# Interface mutations in a minibinder against CysO-cysteine peptidase

The target was a CysO-cysteine peptidase from Gammaproteobacteria, possibly a single domain of the full protein.

Target sequence: MTEAIQIPRKIANQLLHNAQLAPEQEVCGLVGAISGVPTRCYPITNIAELPEQRFLLDPAQQIAAFSTMRGHGESLFAIYHSHPHAPALPSATDLELAAYPDALYLIISLDTKGILEMRGFYLHGHSSREVSLVLSEA

The site comprised one face of a target helix and the neighbouring loops, mixing hydrophobic and charged side chains. An 86-residue minibinder met this surface through its third and fourth helices.

Starting binder sequence: SKKEKREKFVEKLAEAFIKLLKKNNRKVSFEQVEEVAEKEAKKAGLKDLDEIDIKDIALILIYIKARAKDDEEIRKRIKRILDYLQ

The predicted pose of the binder on its target:
């Protein structure tokens, strides 16, 4: 049995809200954690040339986020991005291009009837393993 | 100036990283990338990049390599690191 990953409701709400603010583009960013508990969202500009269909984290903002995490005693917990018009599943490109080993990938789908869906995956090169997400009190 | 040193660092970093990728058929370890980044920072006179952990630069280079389709894109993405260094 794979254990469920606890996501504070405050963090989940922030991620879903960020995706809703830009419903026609993939939003993306990082989530930091202290002792494995998510504590902060780091929205990062998507600099992909076709941001409706792909995401690419801005390198300068990635460095800034890592520096801020270090200053807060945080470590990288997850990478997130949204799918405006696709399910909350990793694409073949997401699997091929996963560069942060051991990080949780959170995928948010806006392709629902008003109910946002967020799912979590560990990506291992050419395969993925989904993990259950459970909301917890902030 | 510091600005000129930082610009030179980023340019040389891109050149060295692409050279490393070519030499190793794009199969590089984190340690190899970290070593390249540290070497180029020292050459540019930026050994005291205290605000930036060299390990972070190495991780970003690996991320860029994983998502870039060709050398032109790698150079473009590495150049964005300069926005942080200012």
């Amino acid at each position: 049995m794979t254990e469920a990953i606890q996501i504070p409701r405050k963090i989940a709400n922030q991620l879903l809200h960020n995706a809703q603010l830009a419903p026609e583009q993939e939003v993306c960013g990082l989530v930091g954690a202290i002792s494995g508990v998510p504590t902060r969202c780091y929205p990062i500009t998507n600099i992909a040339e076709l941001p409706e269909q792909r995401f690419l984290l801005d390198p300068a903002q990635q460095i800034a986020a890592f520096s801020t995490m270090r200053g807060h005693g945080e470590s990288l917990f997850a990478i997130y991005h949204s799918h405006p018009h696709a399910p909350a599943l990793p694409s073949a490109t997401d699997l091929e291009l996963a560069a942060y080993p051991d990080a949780l990938y959170l995928i948010i789908s806006l392709d629902t009837k008003g109910i946002l869906e967020m799912r979590g995956f560990y990506l291992h090169g050419h395969s993925s393993r989904e993990v259950s997400l459970v909301l917890s009190e902030a | 100036s510091k600005k000129e040193k930082r610009e030179k660092f980023v340019e040389k970093l891109a050149e060295a990283f692409i050279k490393l990728l070519k030499k190793n058929n794009r199969k590089v370890s984190f340690e190899q990338v970290e070593e390249v980044a540290e070497k180029e920072a020292k050459k540019a006179g930026l050994k005291d990049l205290d605000e930036i952990d060299i390990k972070d630069i190495a991780l970003i280079l690996i991320y860029i390599k994983a998502r870039a389709k060709d050398d032109e894109e790698i150079r473009k993405r590495i150049k964005r690191i300069l926005d942080y260094l200012q």

All structures and outcomes described here were computed from models of the interface rather than measured. Each candidate was made from, and compared with, the current lead, initially the starting design.

## 1. Arginine 67 to leucine and isoleucine 81 to aspartate

Given arginine 67 to leucine and isoleucine 81 to aspartate, the candidate was expected to fall far short of the current lead in binding. Arg67 had hydrogen-bonded to the backbone of target Phe55, and Ile81 had rested against target Ile63. No reliable binding arrangement emerged. Either losing the bond or placing charge against a hydrophobic residue could have been responsible.

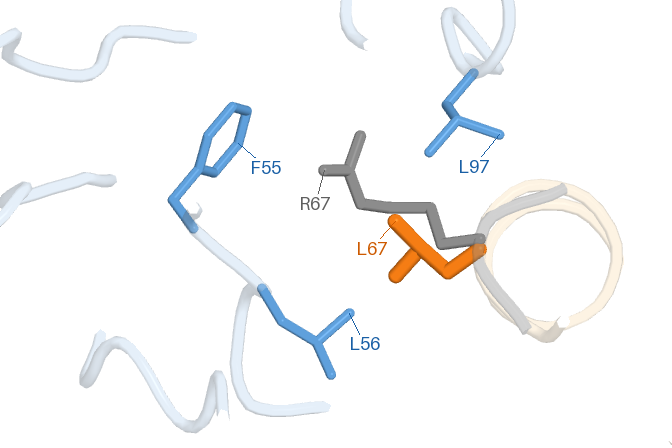
Arginine 67 (gray) to leucine (orange), overlaid on the earlier pose, with target Phe55, Leu56 and Leu97 (blue). Dashes in these pictures mark polar contacts in a single prediction; the discussion ignores those that don't recur across predictions.

## 2. Isoleucine 64 to valine

When isoleucine 64 to valine was examined, predicted binding was greatly diminished. Ile64 had contacted target Pro59, and the variant could not be placed with confidence. Valine is only one carbon smaller, suggesting that this contact depended on a close fit.

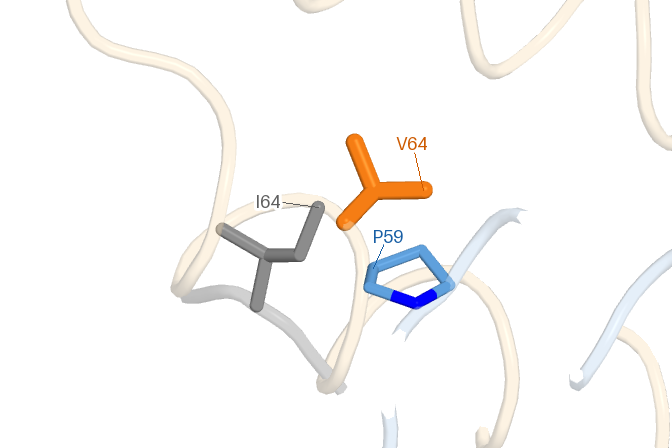
Isoleucine 64 to valine, beside target Pro59.

## 3. Leucine 46 to isoleucine and aspartate 56 to phenylalanine

With leucine 46 to isoleucine and aspartate 56 to phenylalanine, predicted binding moved sharply downward. Leu46 lay in a loop without persistent target contact, whereas Asp56 had touched target Phe66 and formed a salt bridge with Arg70. The variant's placement was uncertain. Losing the charge pair was a plausible cause, although neither mutation was tested alone.

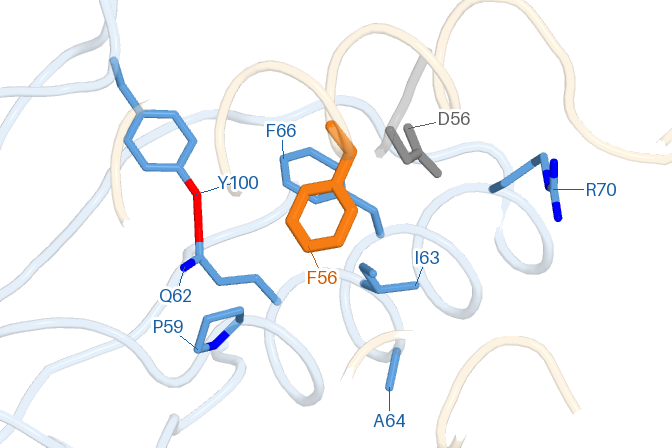
Aspartate 56 to phenylalanine, with target Ile63, Phe66 and Arg70.

## 4. Tyrosine 63 to tryptophan

In terms of modelled binding, tyrosine 63 to tryptophan was a large step backward. Tyr63 had nestled among target Leu56, Leu57, Gln62, Ala99 and Tyr100, hydrogen-bonding to the Leu57 backbone. No dependable complex resulted, perhaps because the larger indole could reproduce neither the fit nor the bond.

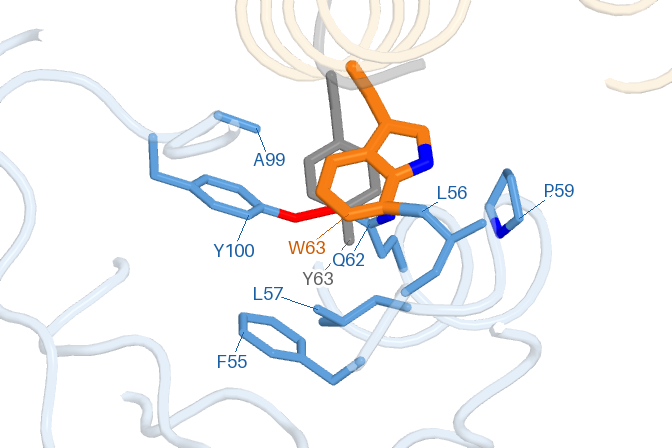
Tyrosine 63 to tryptophan, among target Leu57, Gln62, Ala99 and Tyr100.

## 5. Alanine 66 to leucine

Changing alanine 66 to leucine was predicted to make the binder less sticky toward the target. Ala66 had only grazed target Leu97 and Ala99, and the variant had no well-defined orientation. There may have been too little room beside this loop for a branched side chain.

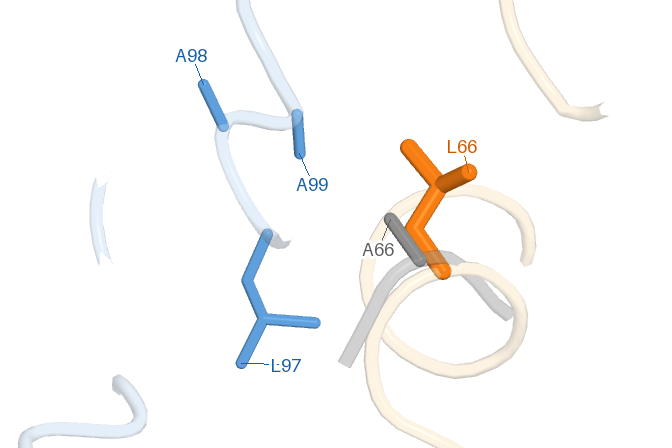
Alanine 66 to leucine, beside target Leu97, Ala98 and Ala99.

## 6. Tyrosine 84 to serine

The binder bearing tyrosine 84 to serine was predicted to engage the target far less tightly than the current lead. On binder helix 4, Tyr84 had covered target Ala60, Ile63 and Ala64. The variant lacked a trustworthy pose, and serine was probably too small and polar to cover that nonpolar patch.

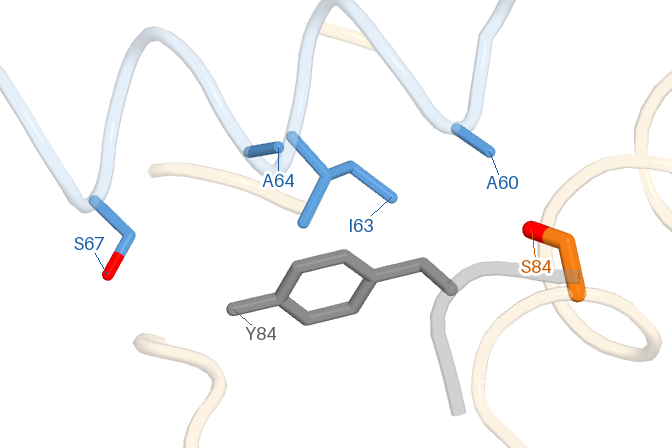
Tyrosine 84 to serine, with target Ala60, Ile63 and Ala64.

## 7. Leucine 59 to lysine and tyrosine 63 to glutamate

Given leucine 59 to lysine and tyrosine 63 to glutamate, the candidate was expected to fall short of the current lead in binding. Leu59 had lain against target Phe66 and Tyr100, one helical turn from binder Tyr63. The new contacts could not be assigned reliably. Burying either charge in these largely hydrophobic surroundings was probably costly. The starting design remained the lead.

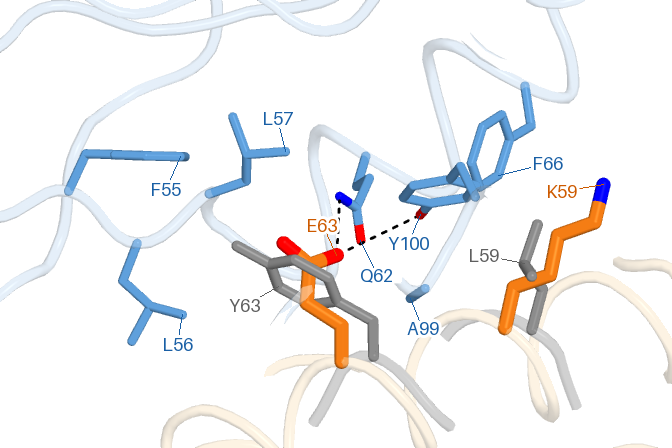
Leucine 59 to lysine and tyrosine 63 to glutamate, with target Leu57, Phe66 and Tyr100.

## 8. Arginine 77 to leucine

When arginine 77 to leucine was examined, predicted binding was greatly enhanced. Arg77 had touched target Ile47 and Leu56 without forming a salt bridge across the interface. Leu77 settled against target Leu56 and Pro59, and binder Ala66 gained firmer contact with target Ala99. A nonpolar side chain apparently suited this patch better, even though binder Asp83 now approached the similarly charged target Asp58. This candidate became the current lead.

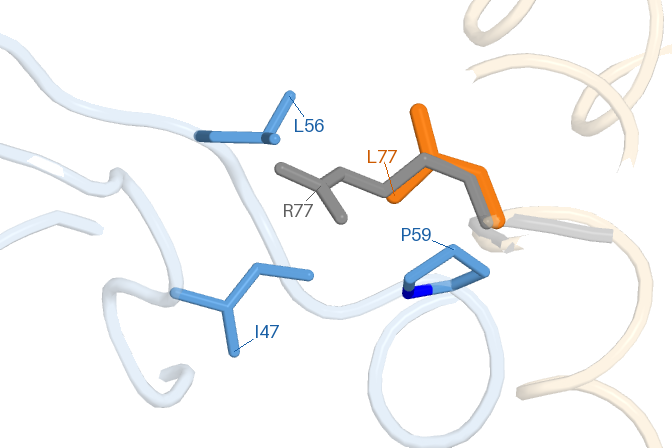
Arginine 77 to leucine, with target Ile47, Leu56 and Pro59.

## 9. Isoleucine 60 to valine and lysine 65 to methionine

For isoleucine 60 to valine with lysine 65 to methionine, the direction of computed binding was downward. Val60 retained contact with target Pro59, Gln62, Ile63 and Phe66, while neither residue at position 65 consistently reached the target. Binder Lys69 even gained a salt bridge to target Glu49, so the contacts did not explain the decline.

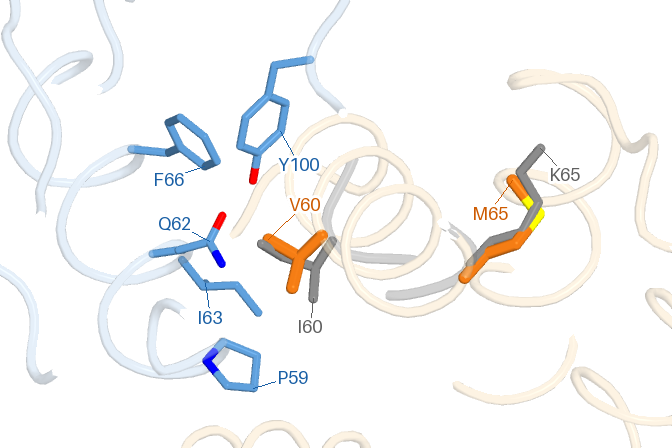
Isoleucine 60 to valine and lysine 65 to methionine, with target Pro59, Gln62, Ile63 and Phe66.

## 10. Arginine 80 to tyrosine

In terms of predicted binding, arginine 80 to tyrosine was a step backward from the current lead. Arg80 had lain along target Ile47 and Pro59 while forming a salt bridge with Asp58. Tyr80 merely brushed target Ile47, Pro59 and Ala60. The neutral ring evidently replaced neither arginine's charge nor its flexible reach.

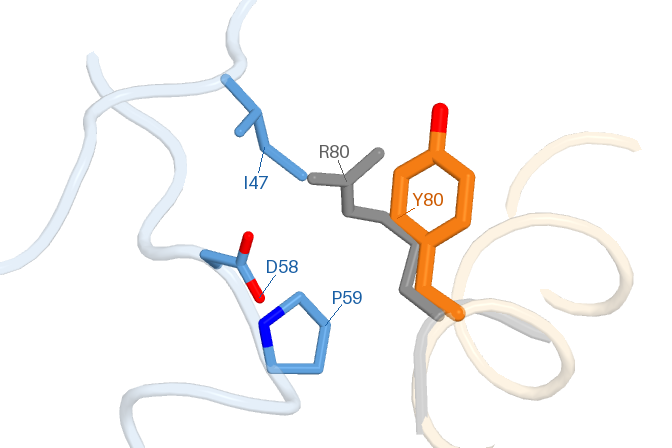
Arginine 80 to tyrosine, with target Ile47, Asp58 and Pro59.

## 11. Arginine 67 to glutamine

Changing arginine 67 to glutamine was predicted to make the binder stickier toward the target. The hydrogen bond to the target Phe55 backbone disappeared, but Gln67 kept the Leu56 contact, bonded to the backbone of target Leu97 and used its own backbone to bond with target Arg54. The shorter, neutral amide may have fitted better between these loops. The mutation was carried forward alongside Leu77.

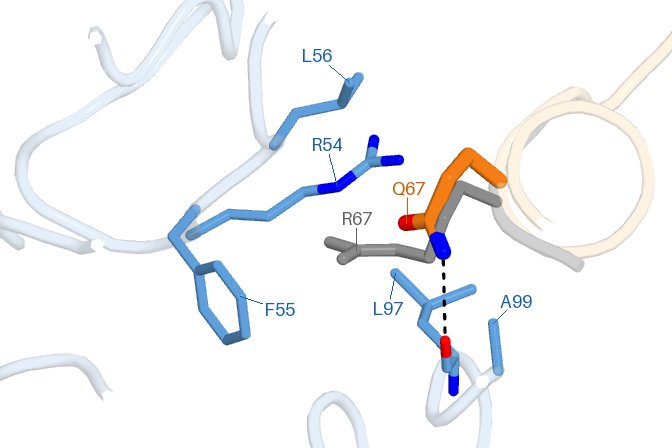
Arginine 67 to glutamine, with target Arg54, Phe55, Leu56 and Leu97.

## 12. Tyrosine 63 to phenylalanine

The binder bearing tyrosine 63 to phenylalanine was predicted to engage the target much less tightly than the current lead. The ring still met target Gln62, Ala99 and Tyr100 and now reached Ile79, but lost its packing and hydrogen bond with Leu57. Binder Gln67 also lost its bond to target Leu97. Since only a hydroxyl was removed, that group probably anchored this region.

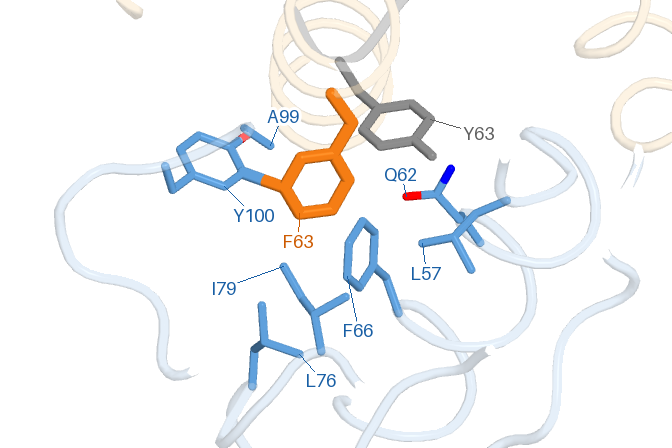
Tyrosine 63 to phenylalanine, with target Leu57, Gln62, Ile79 and Tyr100.

## 13. Aspartate 56 to phenylalanine and leucine 59 to isoleucine

Given aspartate 56 to phenylalanine and leucine 59 to isoleucine, binding was expected to fall far below that of the current lead. Phe56 touched target Phe66 and Leu76 but forfeited the Arg70 salt bridge, while Ile59 contacted target Tyr100 instead of Phe66. The binder moved on the target, and its Gln67 lost its interface hydrogen bonds. Both candidates containing Phe56 fared poorly, which implicated the loss of aspartate without isolating it.

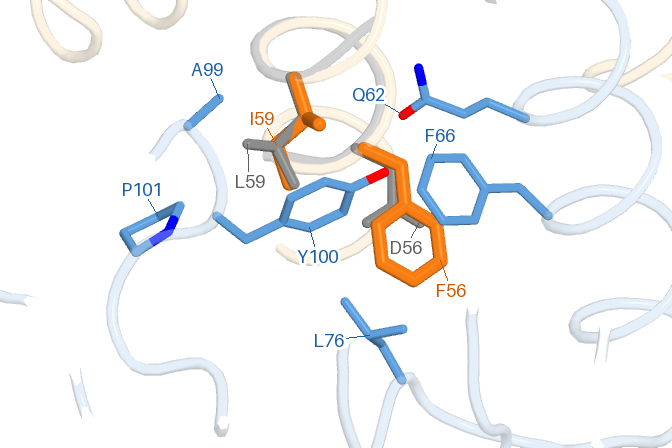
Aspartate 56 to phenylalanine and leucine 59 to isoleucine, with the previous binder overlaid on the new pose near target Phe66, Leu76 and Tyr100.

## 14. Leucine 59 to valine and tyrosine 84 to phenylalanine

When leucine 59 to valine and tyrosine 84 to phenylalanine were examined, predicted binding was essentially unaffected. Val59 kept the contact with target Phe66 and added Tyr100, and Phe84 covered the same patch as tyrosine. Unless the mutations offset each other, position 84 seemed to need its ring more than its hydroxyl. Neither was retained.

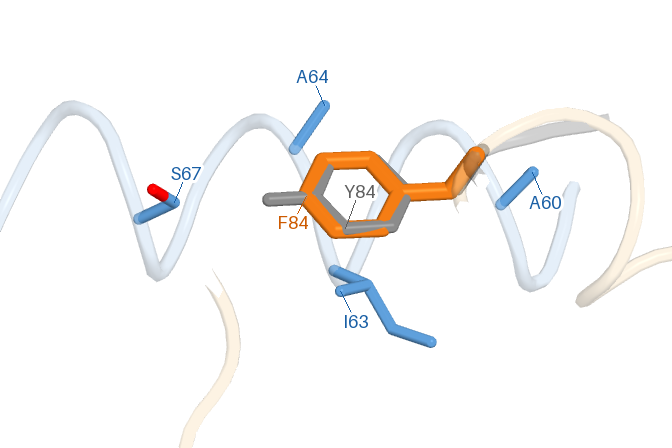
Tyrosine 84 to phenylalanine, with target Ala60, Ile63 and Ala64.

## 15. Glutamine 67 to lysine

With glutamine 67 to lysine, modelled binding moved downward. Lys67 still touched target Leu56 but lacked the hydrogen bonds to Arg54 and Leu97, and binder Ile64 lost contact with target Pro59. Together with the arginine result, this suggested a preference for a neutral amide over a long, positive side chain.

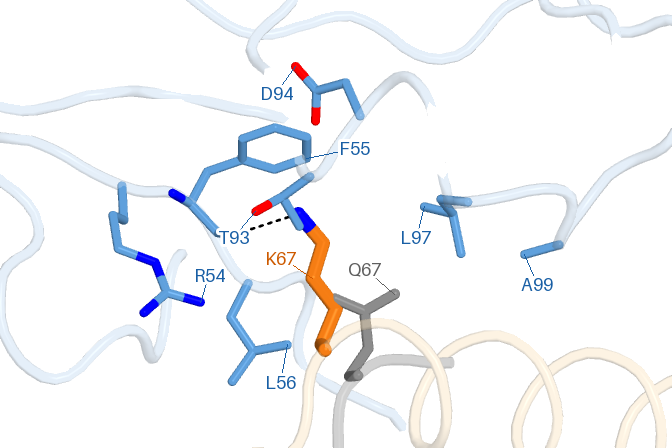
Glutamine 67 to lysine, with target Arg54, Leu56 and Leu97.

## 16. Arginine 80 to lysine and aspartate 83 to threonine

In terms of computed binding, arginine 80 to lysine with aspartate 83 to threonine was a step backward. Thr83 removed a negative charge near target Asp58 and touched Ala60. Lys80 still lay against target Ile47 and Pro59 but made no salt bridge to Asp58, and binder Gln67 lost its bond to target Arg54. As with Tyr80, the missing bridge was a likely contributor, though the paired mutations prevented firm attribution.

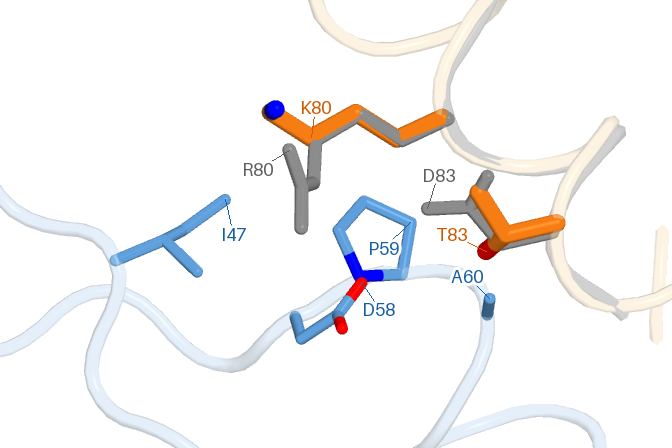
Arginine 80 to lysine and aspartate 83 to threonine, with target Ile47, Asp58, Pro59 and Ala60.

## 17. Isoleucine 52 to aspartate and isoleucine 60 to valine

Together, isoleucine 52 to aspartate and isoleucine 60 to valine were predicted to make the binder stickier. Ile52 had made no lasting target contact, whereas Asp52 joined binder Asp56 in pairing with target Arg70. Val60 kept its contacts with target Pro59, Gln62 and Ile63 and added Phe66, while binder Leu77 regained target Pro59. The new salt bridge was the likelier cause, since Val60 had also appeared in the less favorable candidate 9, but neither mutation was isolated. Both were carried forward.

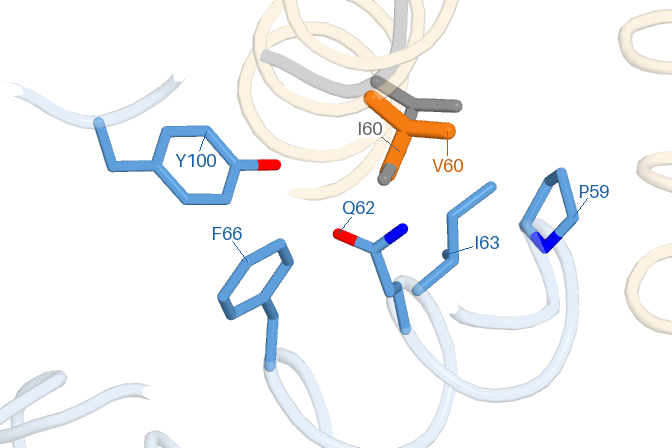
Isoleucine 60 to valine, with target Pro59, Gln62, Ile63 and Phe66.

## 18. Lysine 55 to glutamate

The binder bearing lysine 55 to glutamate was predicted to engage the target about as tightly as the current lead. Lys55 had no regular partner on the target, and Glu55 only skimmed target Arg70. With that arginine already paired, another acid presumably added little. The mutation was not retained.

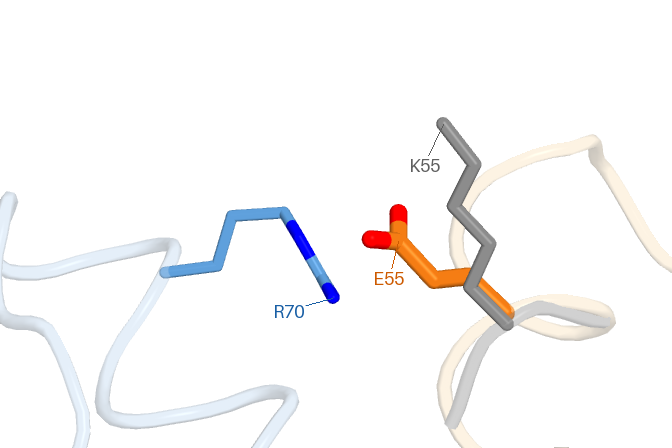
Lysine 55 to glutamate, near target Arg70.

## The final design and the target's preferences

Candidate 17 was the best overall, with predicted binding far above that of the starting design. It combined isoleucine 52 to aspartate, isoleucine 60 to valine, arginine 67 to glutamine and arginine 77 to leucine, and its interface was modelled with confidence.

Final binder sequence: SKKEKREKFVEKLAEAFIKLLKKNNRKVSFEQVEEVAEKEAKKAGLKDLDEDDIKDIALVLIYIKAQAKDDEEIRKLIKRILDYLQ

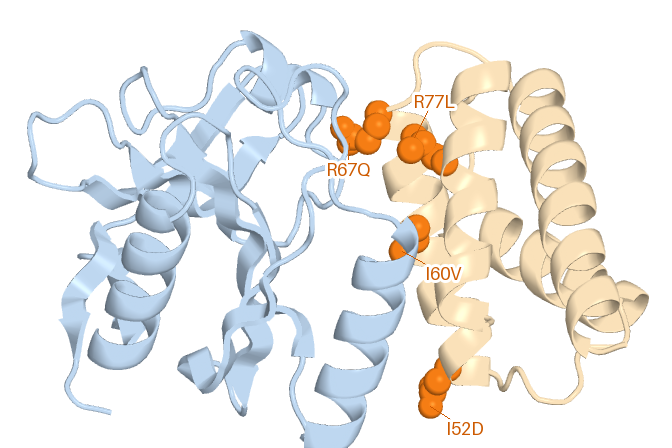
The final complex, with the target in pale blue, the binder in pale orange and side chains differing from the start as orange spheres.

On binder helix 3, the predictions favored tyrosine at position 63, supplying both a ring and a hydrogen bond to the target Leu57 backbone. Around it, they favored aliphatic residues at 59 and 60 against target Phe66, isoleucine at 64 against target Pro59, and a small alanine at 66. Polar contacts flanked this core, with aspartates at 52 and 56 facing target Arg70 and glutamine at 67 reaching the target Leu97 backbone.

On helix 4, they favored leucine at 77 against target Leu56 and Pro59, arginine at 80 opposite target Asp58, and an aromatic ring at 84 over target Ala60, Ile63 and Ala64. Binder Ile81 also covered target Ile63, although its contribution was not tested separately.

The predictions argued against replacing Tyr63 or Arg80, shrinking positions 64 or 84, enlarging 66, and placing positive charge at 67 or 77. Less directly, paired mutations cautioned against phenylalanine at 56 and charged side chains at 59 or 81.